# Reshaping a minibinder against a bacterial thioesterase family protein

The target is a bacterial thioesterase family protein.

Target sequence: MPRRQIPSDWLDGNGHVNESRYLQLFSEATGVLERYIGIDADHRCNIGSYFTVETHLFHLRELCVGEWVEVVTQILGTDEKRLHLFHVLTRDGDEKPAAMGEQMLLHVNARSRRSGPVPEHIREGLLMLARLHANLPRPAQAGASIGLR

Starting minibinder: GRRVERLRIRYDEDEGVITVEYETETDDDGRRRRSLRMRVDLEGLDPERQARAMQRALRELKKYLSESALGAVRLFFNQQLARFGLPVPELR

Predicted starting complex, target first:
């Protein structure tokens, strides 16, 4: 995920970034991942979309305008219709996270509007990424109440 | 003490329920913990009624959640309403 600089219009009245903007950053990171595996506007129109059905947010430190931040996204698990993600937001020059977000996504068919499987080529890409991500340390906060069954 | 917030939002499609869980620790000595759990029952409701139930929940949550946590819940709710593909107004 590319680094971003915190824009001035994200400030609250105290000169700190509103926490809803952390969720926006995580949502953008999810979108980048989705596009990488082939879930683009055409897929969403004609096949289906991932919808967040569970989220667990940890707000640890405040961000300030002008800081550079990075979101690292790890796939913790996937099945035919679910995608389990963990995002870590860090500030440049700080090893400790400013925020973390854990999400369970559910693929919903565009026509039936019911949950259903992603196409096989998407699933194969997800499994490949999940295998690569399995080499990363599992976050200590992951899976407290979110997980595949 | 520390200022830590945890927010968990889950939509159970089988039961038609959204659960919001919110936890914060006071800056006092780290021993005071405030927690809240709210269930929003959407089972059998059409999209307009779901939006009204979610709006009522947001008004109640405003009494307890930080403005940032409330914004995250609002975003989650609006994402669920977008799944209908109907012209349901976004929650404020």
């Amino acid at each position: 995920m590319p680094r971003r600089q915190i824009p001035s219009d994200w400030l609250d009245g105290n000169g700190h970034v509103n926490e809803s903007r952390y969720l926006q950053l995580f949502s953008e990171a999810t979108g980048v991942l989705e596009r990488y595996i082939g879930i683009d506007a055409d897929h969403r129109c004609n096949i289906g979309s991932y919808f967040t059905v569970e989220t667990h947010l940890f707000h640890l430190r405040e961000l300030c305008v002008g800081e550079w931040v990075e979101v690292v996204t790890q796939i913790l698990g996937t099945d035919e219709k679910r995608l389990h993600l963990f995002h870590v937001l860090t500030r440049d020059g700080d090893e400790k996270p400013a925020a973390m977000g854990e999400q369970m996504l559910l693929h919903v068919n565009a026509r039936s509007r019911r949950s259903g499987p992603v196409p096989e080529h998407i699933r194969e890409g997800l499994l490949m990424l999940a295998r690569l991500h399995a080499n990363l340390p599992r976050p200590a906060q992951a899976g407290a109440s979110i997980g595949l069954r | 003490g520390r200022r830590v917030e945890r927010l968990r939002i889950r939509y159970d499609e089988d039961e038609g329920v959204i659960t919001v869980e919110y936890e914060t620790e006071t800056d006092d000595d780290g021993r005071r913990r405030r927690s809240l759990r709210m269930r929003v029952d959407l089972e059998g409701l059409d999209p307009e009624r779901q939006a009204r139930a979610m709006q009522r929940a947001l008004r109640e949550l405003k009494k307890y959640l930080s403005e940032s946590a409330l914004g995250a819940v609002r975003l989650f709710f609006n994402q669920q309403l977008a799944r209908f593909g109907l012209p349901v107004p976004e929650l404020r």

All structures and binding effects here are model predictions, and experiments might show something different.

## The binder's second helix and first strand

The first mutant carries Gln79Glu, in the binder's second helix, and is predicted to be beneficial. Gln79 only grazes target Phe51 and Thr52, whereas Glu79 packs against both and hydrogen-bonds to the Thr52 backbone. A carboxylate is a strong hydrogen-bond acceptor, which may help anchor the helix. This mutant becomes the parent, the best design so far, on which further changes are made.

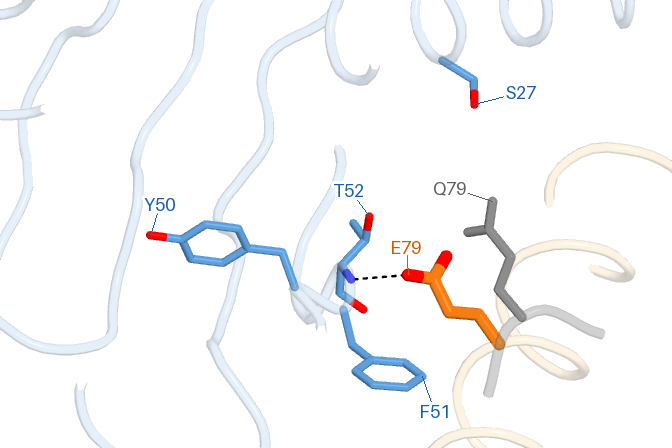
Gln79Glu beside target Phe51 and Thr52, with the old side chain gray, the new one orange and target residues blue. Here and below, any dashes link polar atoms that lie close in one sampled model; the text follows the consensus of the predictions, so the two can differ.

Combining Leu7Val, Glu79Leu and Ala82Leu is predicted to be deleterious, so the parent stays. Val7, in the first strand, preserves the backbone pairing and packing with target Leu57. Leu82 gains packing on target Phe51 but gives up a backbone hydrogen bond to target Arg113, and Leu79 cannot reproduce the glutamate's bond to target Thr52. Losing these polar anchors may outweigh the new packing.

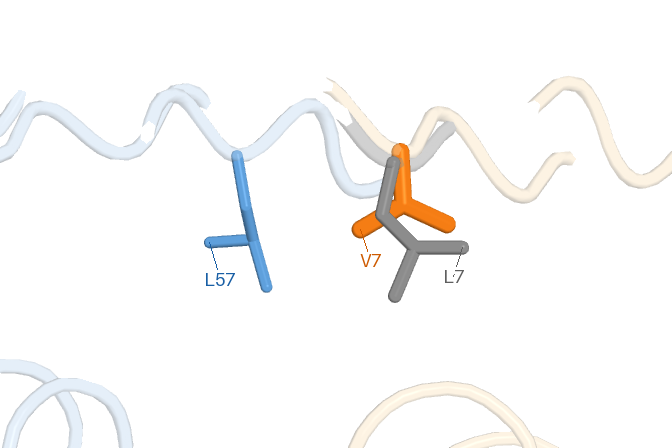
Leu7Val next to target Leu57.

Ser68Asp, Arg83Val and Phe84Ile together are predicted to be damaging and are dropped. Asp68 packs more widely than the serine, but loses a hydrogen bond to the backbone of target Ser20 and brings a negative charge close to target Glu19. Val83 no longer reaches target Val108, while position 84 stays marginal. Repulsion and lost packing are both plausible costs.

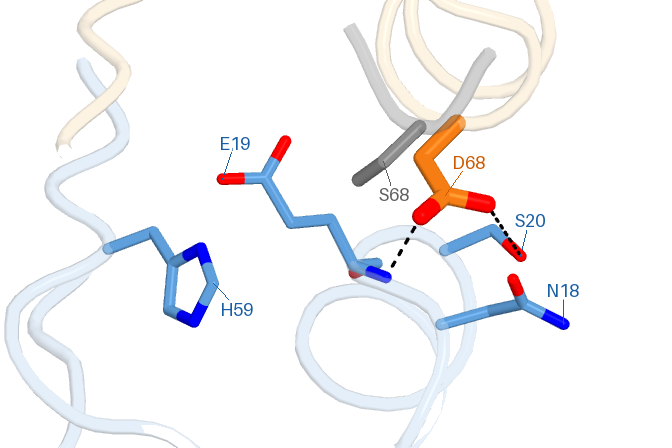
Ser68Asp with target Asn18, Glu19, Ser20 and His59.

## The binder's loops and the face toward the target helix

Arg3Tyr, in the binder's opening loop, is predicted to be advantageous and gives the new parent. Both side chains merely brush target His59 and Leu60, and the salt bridge from binder Arg10 to target Glu54 disappears. The contacts do not explain the gain.

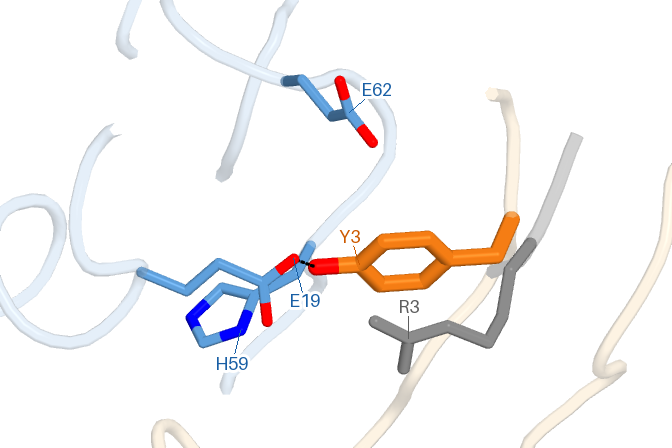
Arg3Tyr near target Glu19, His59 and Glu62.

For Asp28Glu with Gly71His, the predicted effect is beneficial, and both are carried forward. Loop position 28 has no stable contact with the target in either form. His71 supplies a side chain where glycine had none and rests on target Ser20. Replacing glycine may also steady the helix, though neither change is tested alone.

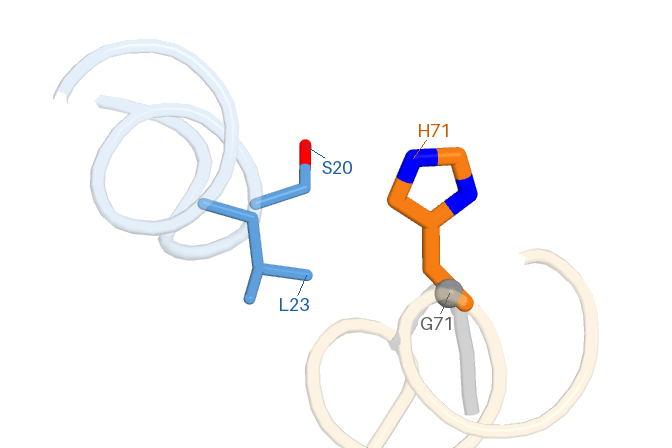
Gly71His beside target Ser20 and Leu23.

The pair Ile9Val and Leu75Asn is predicted to be neutral, leaving the parent in place. Valine, β-branched like isoleucine and well suited to a strand, keeps the backbone pairing and packing with target Thr55. Asn75 sits closer against target Leu23 than the leucine does, while binder Phe76 slips off Thr55.

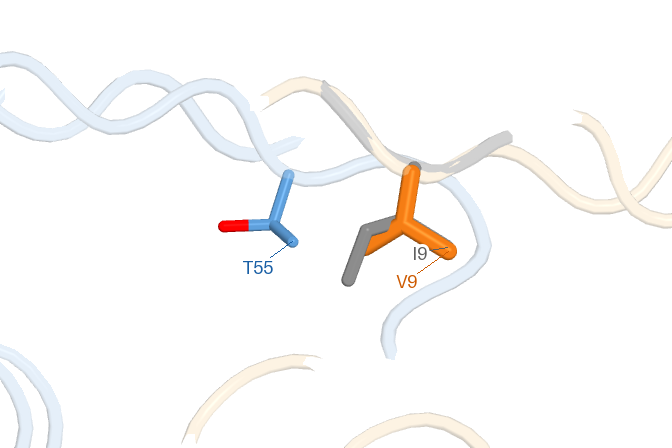
Ile9Val against target Thr55.

## The paired strand and the end of the helix

A mutant with Ile9Glu, Arg10Val and Glu79Gln is predicted to be deleterious and is set aside. The binder adopts a different pose, in which positions 9 and 10 lose their hold on target Thr55 and Glu54. Gln79 hydrogen-bonds to target Ser27 instead of Thr52. A charge at the hydrophobic position 9 could unsettle the strand pairing, but the three effects cannot be separated.

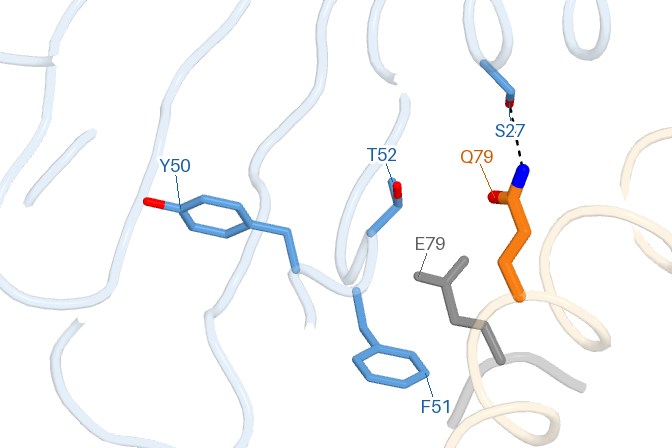
Glu79Gln among target Ser27, Tyr50, Phe51 and Thr52.

Phe84Met is predicted to be tolerated, without displacing the parent. The phenylalanine only skims target Arg113, and the methionine makes no lasting contact. Although packing loosens at binder Phe76 and Glu79, position 84 itself appears to contribute little.

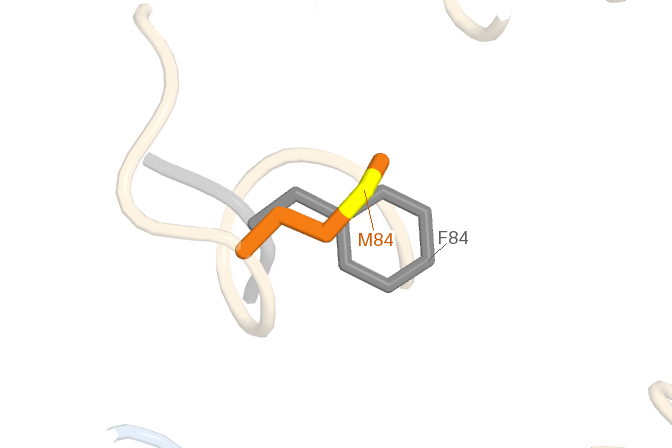
Phe84Met, with no target residue close enough to draw.

On the strand, Arg6Tyr is predicted to be damaging and is not kept. Tyrosine retains the hydrogen bond to target His56 and the packing on His56 and Phe58, but loses contact with target Ile146. The long, flexible arginine may fit this surface better than a rigid ring.

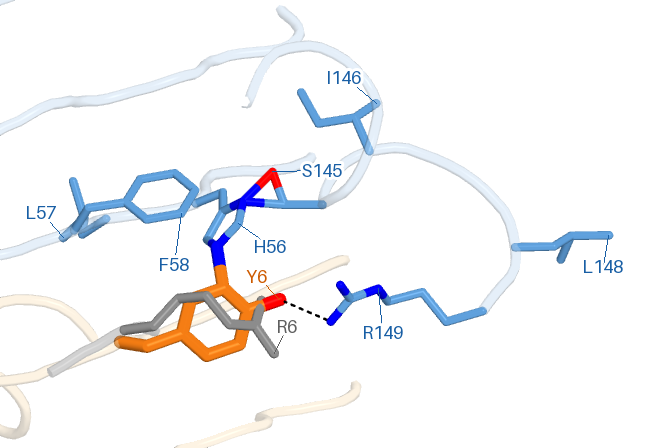
Arg6Tyr with target His56, Phe58 and Ile146.

Val4Arg, Arg8His and His71Glu are jointly predicted to be advantageous, making this mutant the parent. Arg4 keeps the backbone pairing with target His59 and adds salt bridges to target Glu19 and Glu62. His8 trades a salt bridge with target Glu54 for a hydrogen bond and packing, and removes a positive charge from beside target Arg149. Glu71 largely lets go of target Ser20. Better charge matching along the strand is a likely explanation, though no single change can be credited.

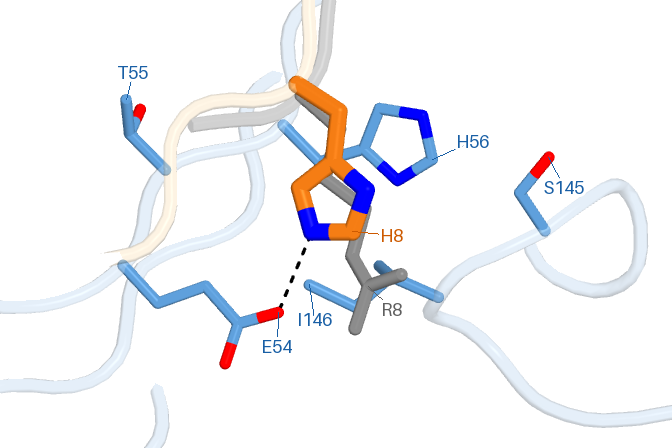
Arg8His beside target Glu54, Thr55 and His56.

The prediction for Gly85Gln, in the loop after the helix, is neutral, and the parent is unchanged. Glycine lies at the fringe of target Arg113, and glutamine finds no steady partner. Binder Glu79 loses a hydrogen bond to target Thr52 but keeps its bond to that residue's backbone.

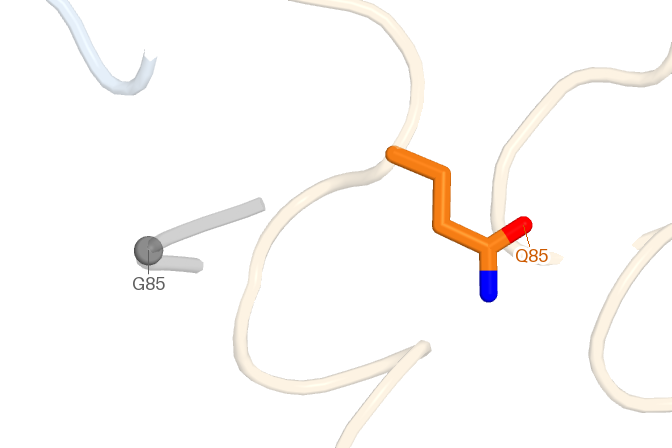
Gly85Gln, with the old binder laid onto the new pose and no target residue near enough to draw.

Arg6Phe with Ile9Pro is predicted to be severely damaging and is discarded. No reliable binding pose emerges, so the new contacts cannot be read. In the parent, Ile9 pairs with the backbone of target Thr55; proline lacks an amide hydrogen and could break that pairing. Phenylalanine also cannot form the side-chain hydrogen bonds available to Arg6 beside target His56.

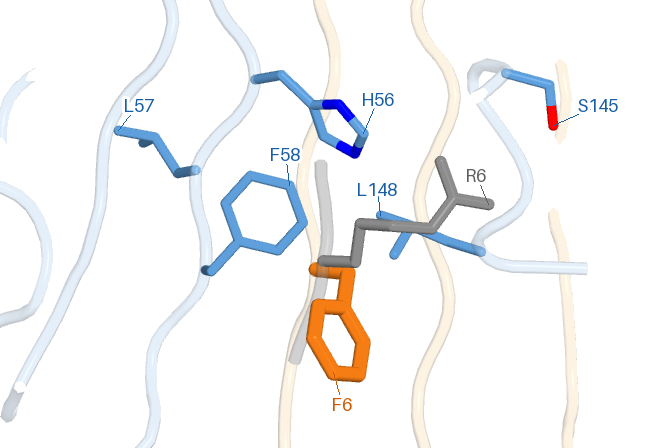
Arg6Phe near target His56, Leu57 and Phe58.

## Side chains along the helix and strand

Two helix changes, Ser68Ile and Ala72Val, are predicted to be deleterious together and are not retained. Ile68 leaves target Ser20 and reaches target Tyr22 and Leu57, while Val72 packs on target Leu23. Binder Phe76, however, loses target Thr55. The bulkier, β-branched residues may shift or strain the helix, so added hydrophobic contact need not help.

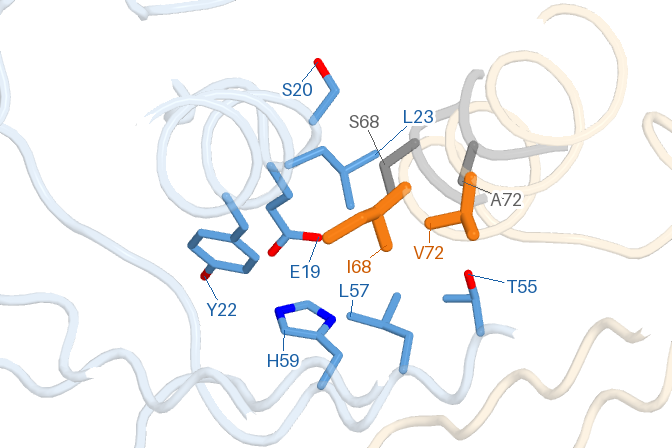
Ser68Ile and Ala72Val facing target Glu19, Ser20, Tyr22, Leu23 and Leu57.

The mutant bearing Tyr3Arg and Ile9Val is predicted to be damaging, so the parent holds. In this parent, Tyr3 packs on target Phe58 and Leu60. Arg3 abandons them for a salt bridge with target Glu19, while binder Arg4 loses its own bridge to Glu19 and its backbone pairing with target His59. Val9 again preserves its contacts, which points to position 3 as the likelier cause.

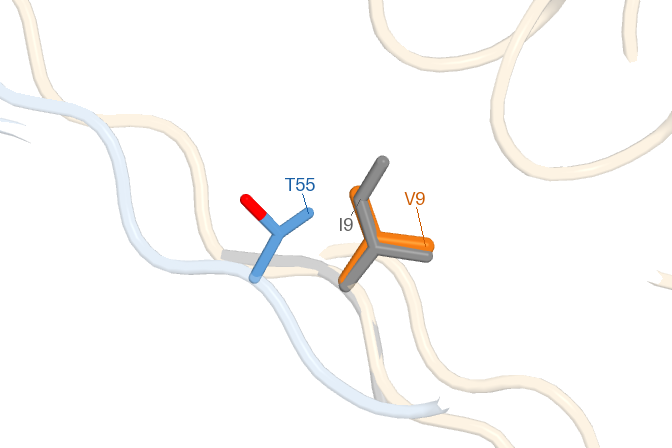
Ile9Val alongside target Thr55.

A deleterious effect is predicted for Glu5Asp with Glu13His, and neither is adopted. Asp5 keeps the hydrogen bonds to target His59 and remains near the like charge of target Glu19. His13, in a loop, loses only faint contact with target Val53 and Leu106. Aspartate generally suits strands less well than glutamate, but the contacts offer no clear explanation.

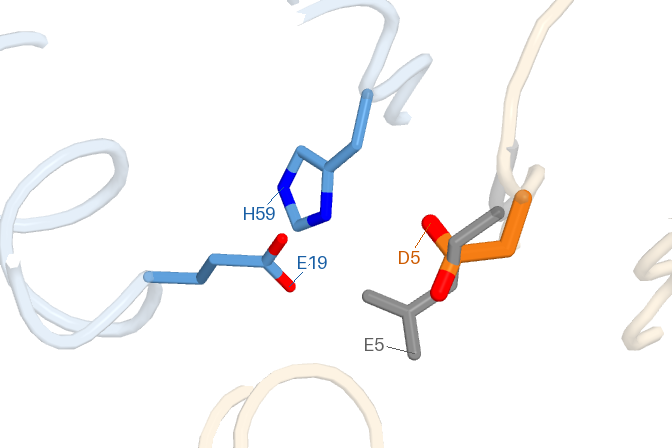
Glu5Asp near target Glu19 and His59.

Arg83Tyr is predicted to be damaging and is left behind. The ring packs on target Phe51 and adds Val108, yet the backbone hydrogen bond to target Arg113 is lost. Accommodating the ring may move the helix end away from that partner.

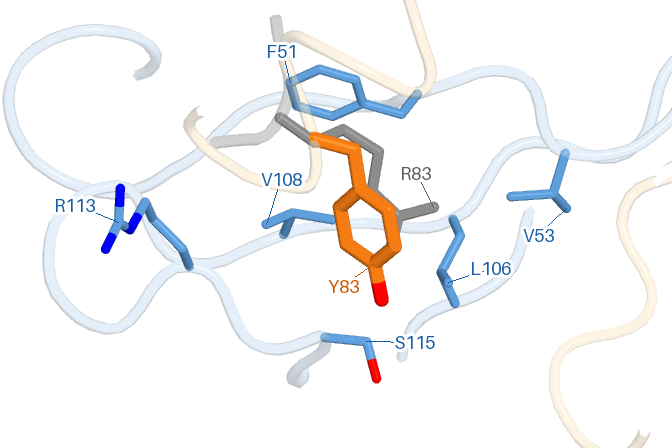
Arg83Tyr with target Phe51, Val108 and Arg113.

Enlarging a helix aromatic through Phe76Trp is predicted to be deleterious, and the parent remains. Phenylalanine lies across target Thr52, Val53, Glu54 and Thr55. Tryptophan gains a hydrogen bond to the Thr52 backbone but loses Glu54, suggesting that the smaller ring fits better.

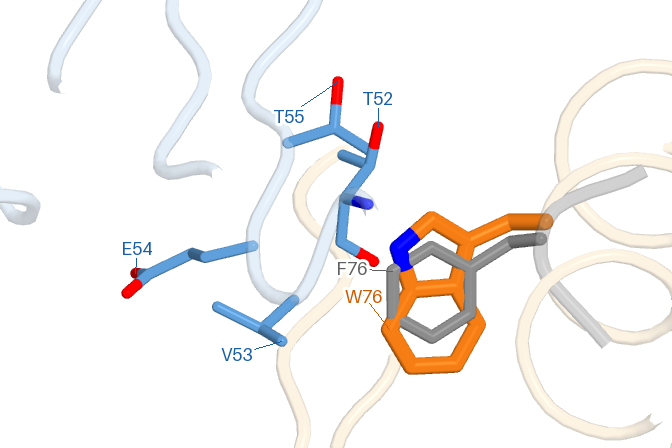
Phe76Trp over target Thr52, Val53, Glu54 and Thr55.

Leu7Val, Glu71Met and Glu79Gly in combination are predicted to be damaging and are not carried forward. Val7 maintains the contacts with target Leu57, and Met71 packs on target Ser20. Gly79 forfeits the hydrogen bonds to target Thr52 and most of the packing there, and may weaken the helix. That loss is a likely cause, although Leu7Val is never tested alone.

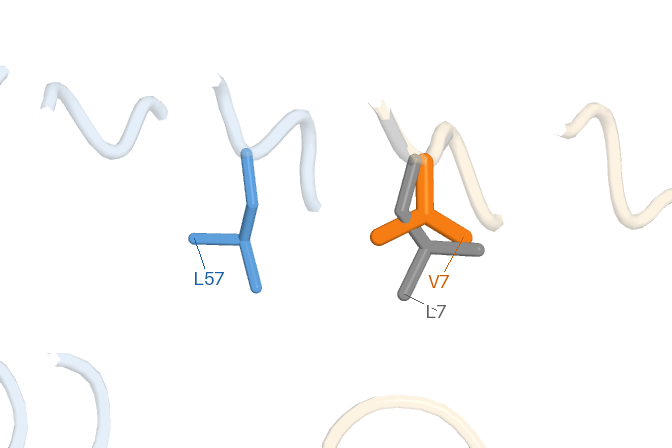
Leu7Val beside target Leu57.

## The whole interface

The best design is the last parent, carrying Arg3Tyr, Val4Arg, Arg8His, Asp28Glu, Gly71Glu and Gln79Glu. It is predicted to bind far better than the starting design, with a confidently modelled interface.

Final sequence: GRYRERLHIRYDEDEGVITVEYETETDEDGRRRRSLRMRVDLEGLDPERQARAMQRALRELKKYLSESALEAVRLFFNEQLARFGLPVPELR

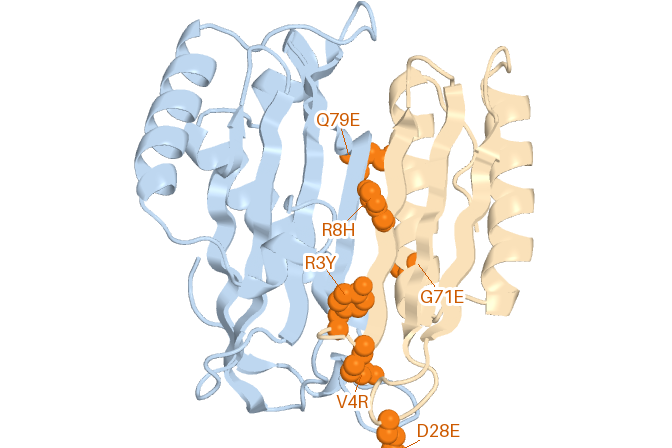
The final complex, with the target pale blue, the binder pale orange and side chains that differ from the start as orange spheres.

The predictions favor a binder strand that pairs its backbone with the target at Val53, Thr55, Leu57 and His59. Along it, they favor hydrophobic side chains at binder positions 7 and 9, arginine at 6 against target His56 and Phe58, and tyrosine at 3 against target Phe58 and Leu60. Arginine at 4, facing target Glu19 and Glu62, and histidine at 8, beside target Glu54, are favored as part of a combination.

On the binder's helix, the predictions favor a small, uncharged residue at 68, phenylalanine at 76 and glutamate at 79, where it hydrogen-bonds to target Thr52. Gln80 also bonds to Thr52, and Arg83 packs on target Phe51 while its backbone meets target Arg113. Binder positions 84 and 85 appear permissive.

The modelled results argue against proline or charge at position 9, acid or bulk at 68, and larger or added rings at 6, 76 and 83. They also discourage trading the polar anchors at Thr52 and Arg113 of the target for extra hydrophobic packing.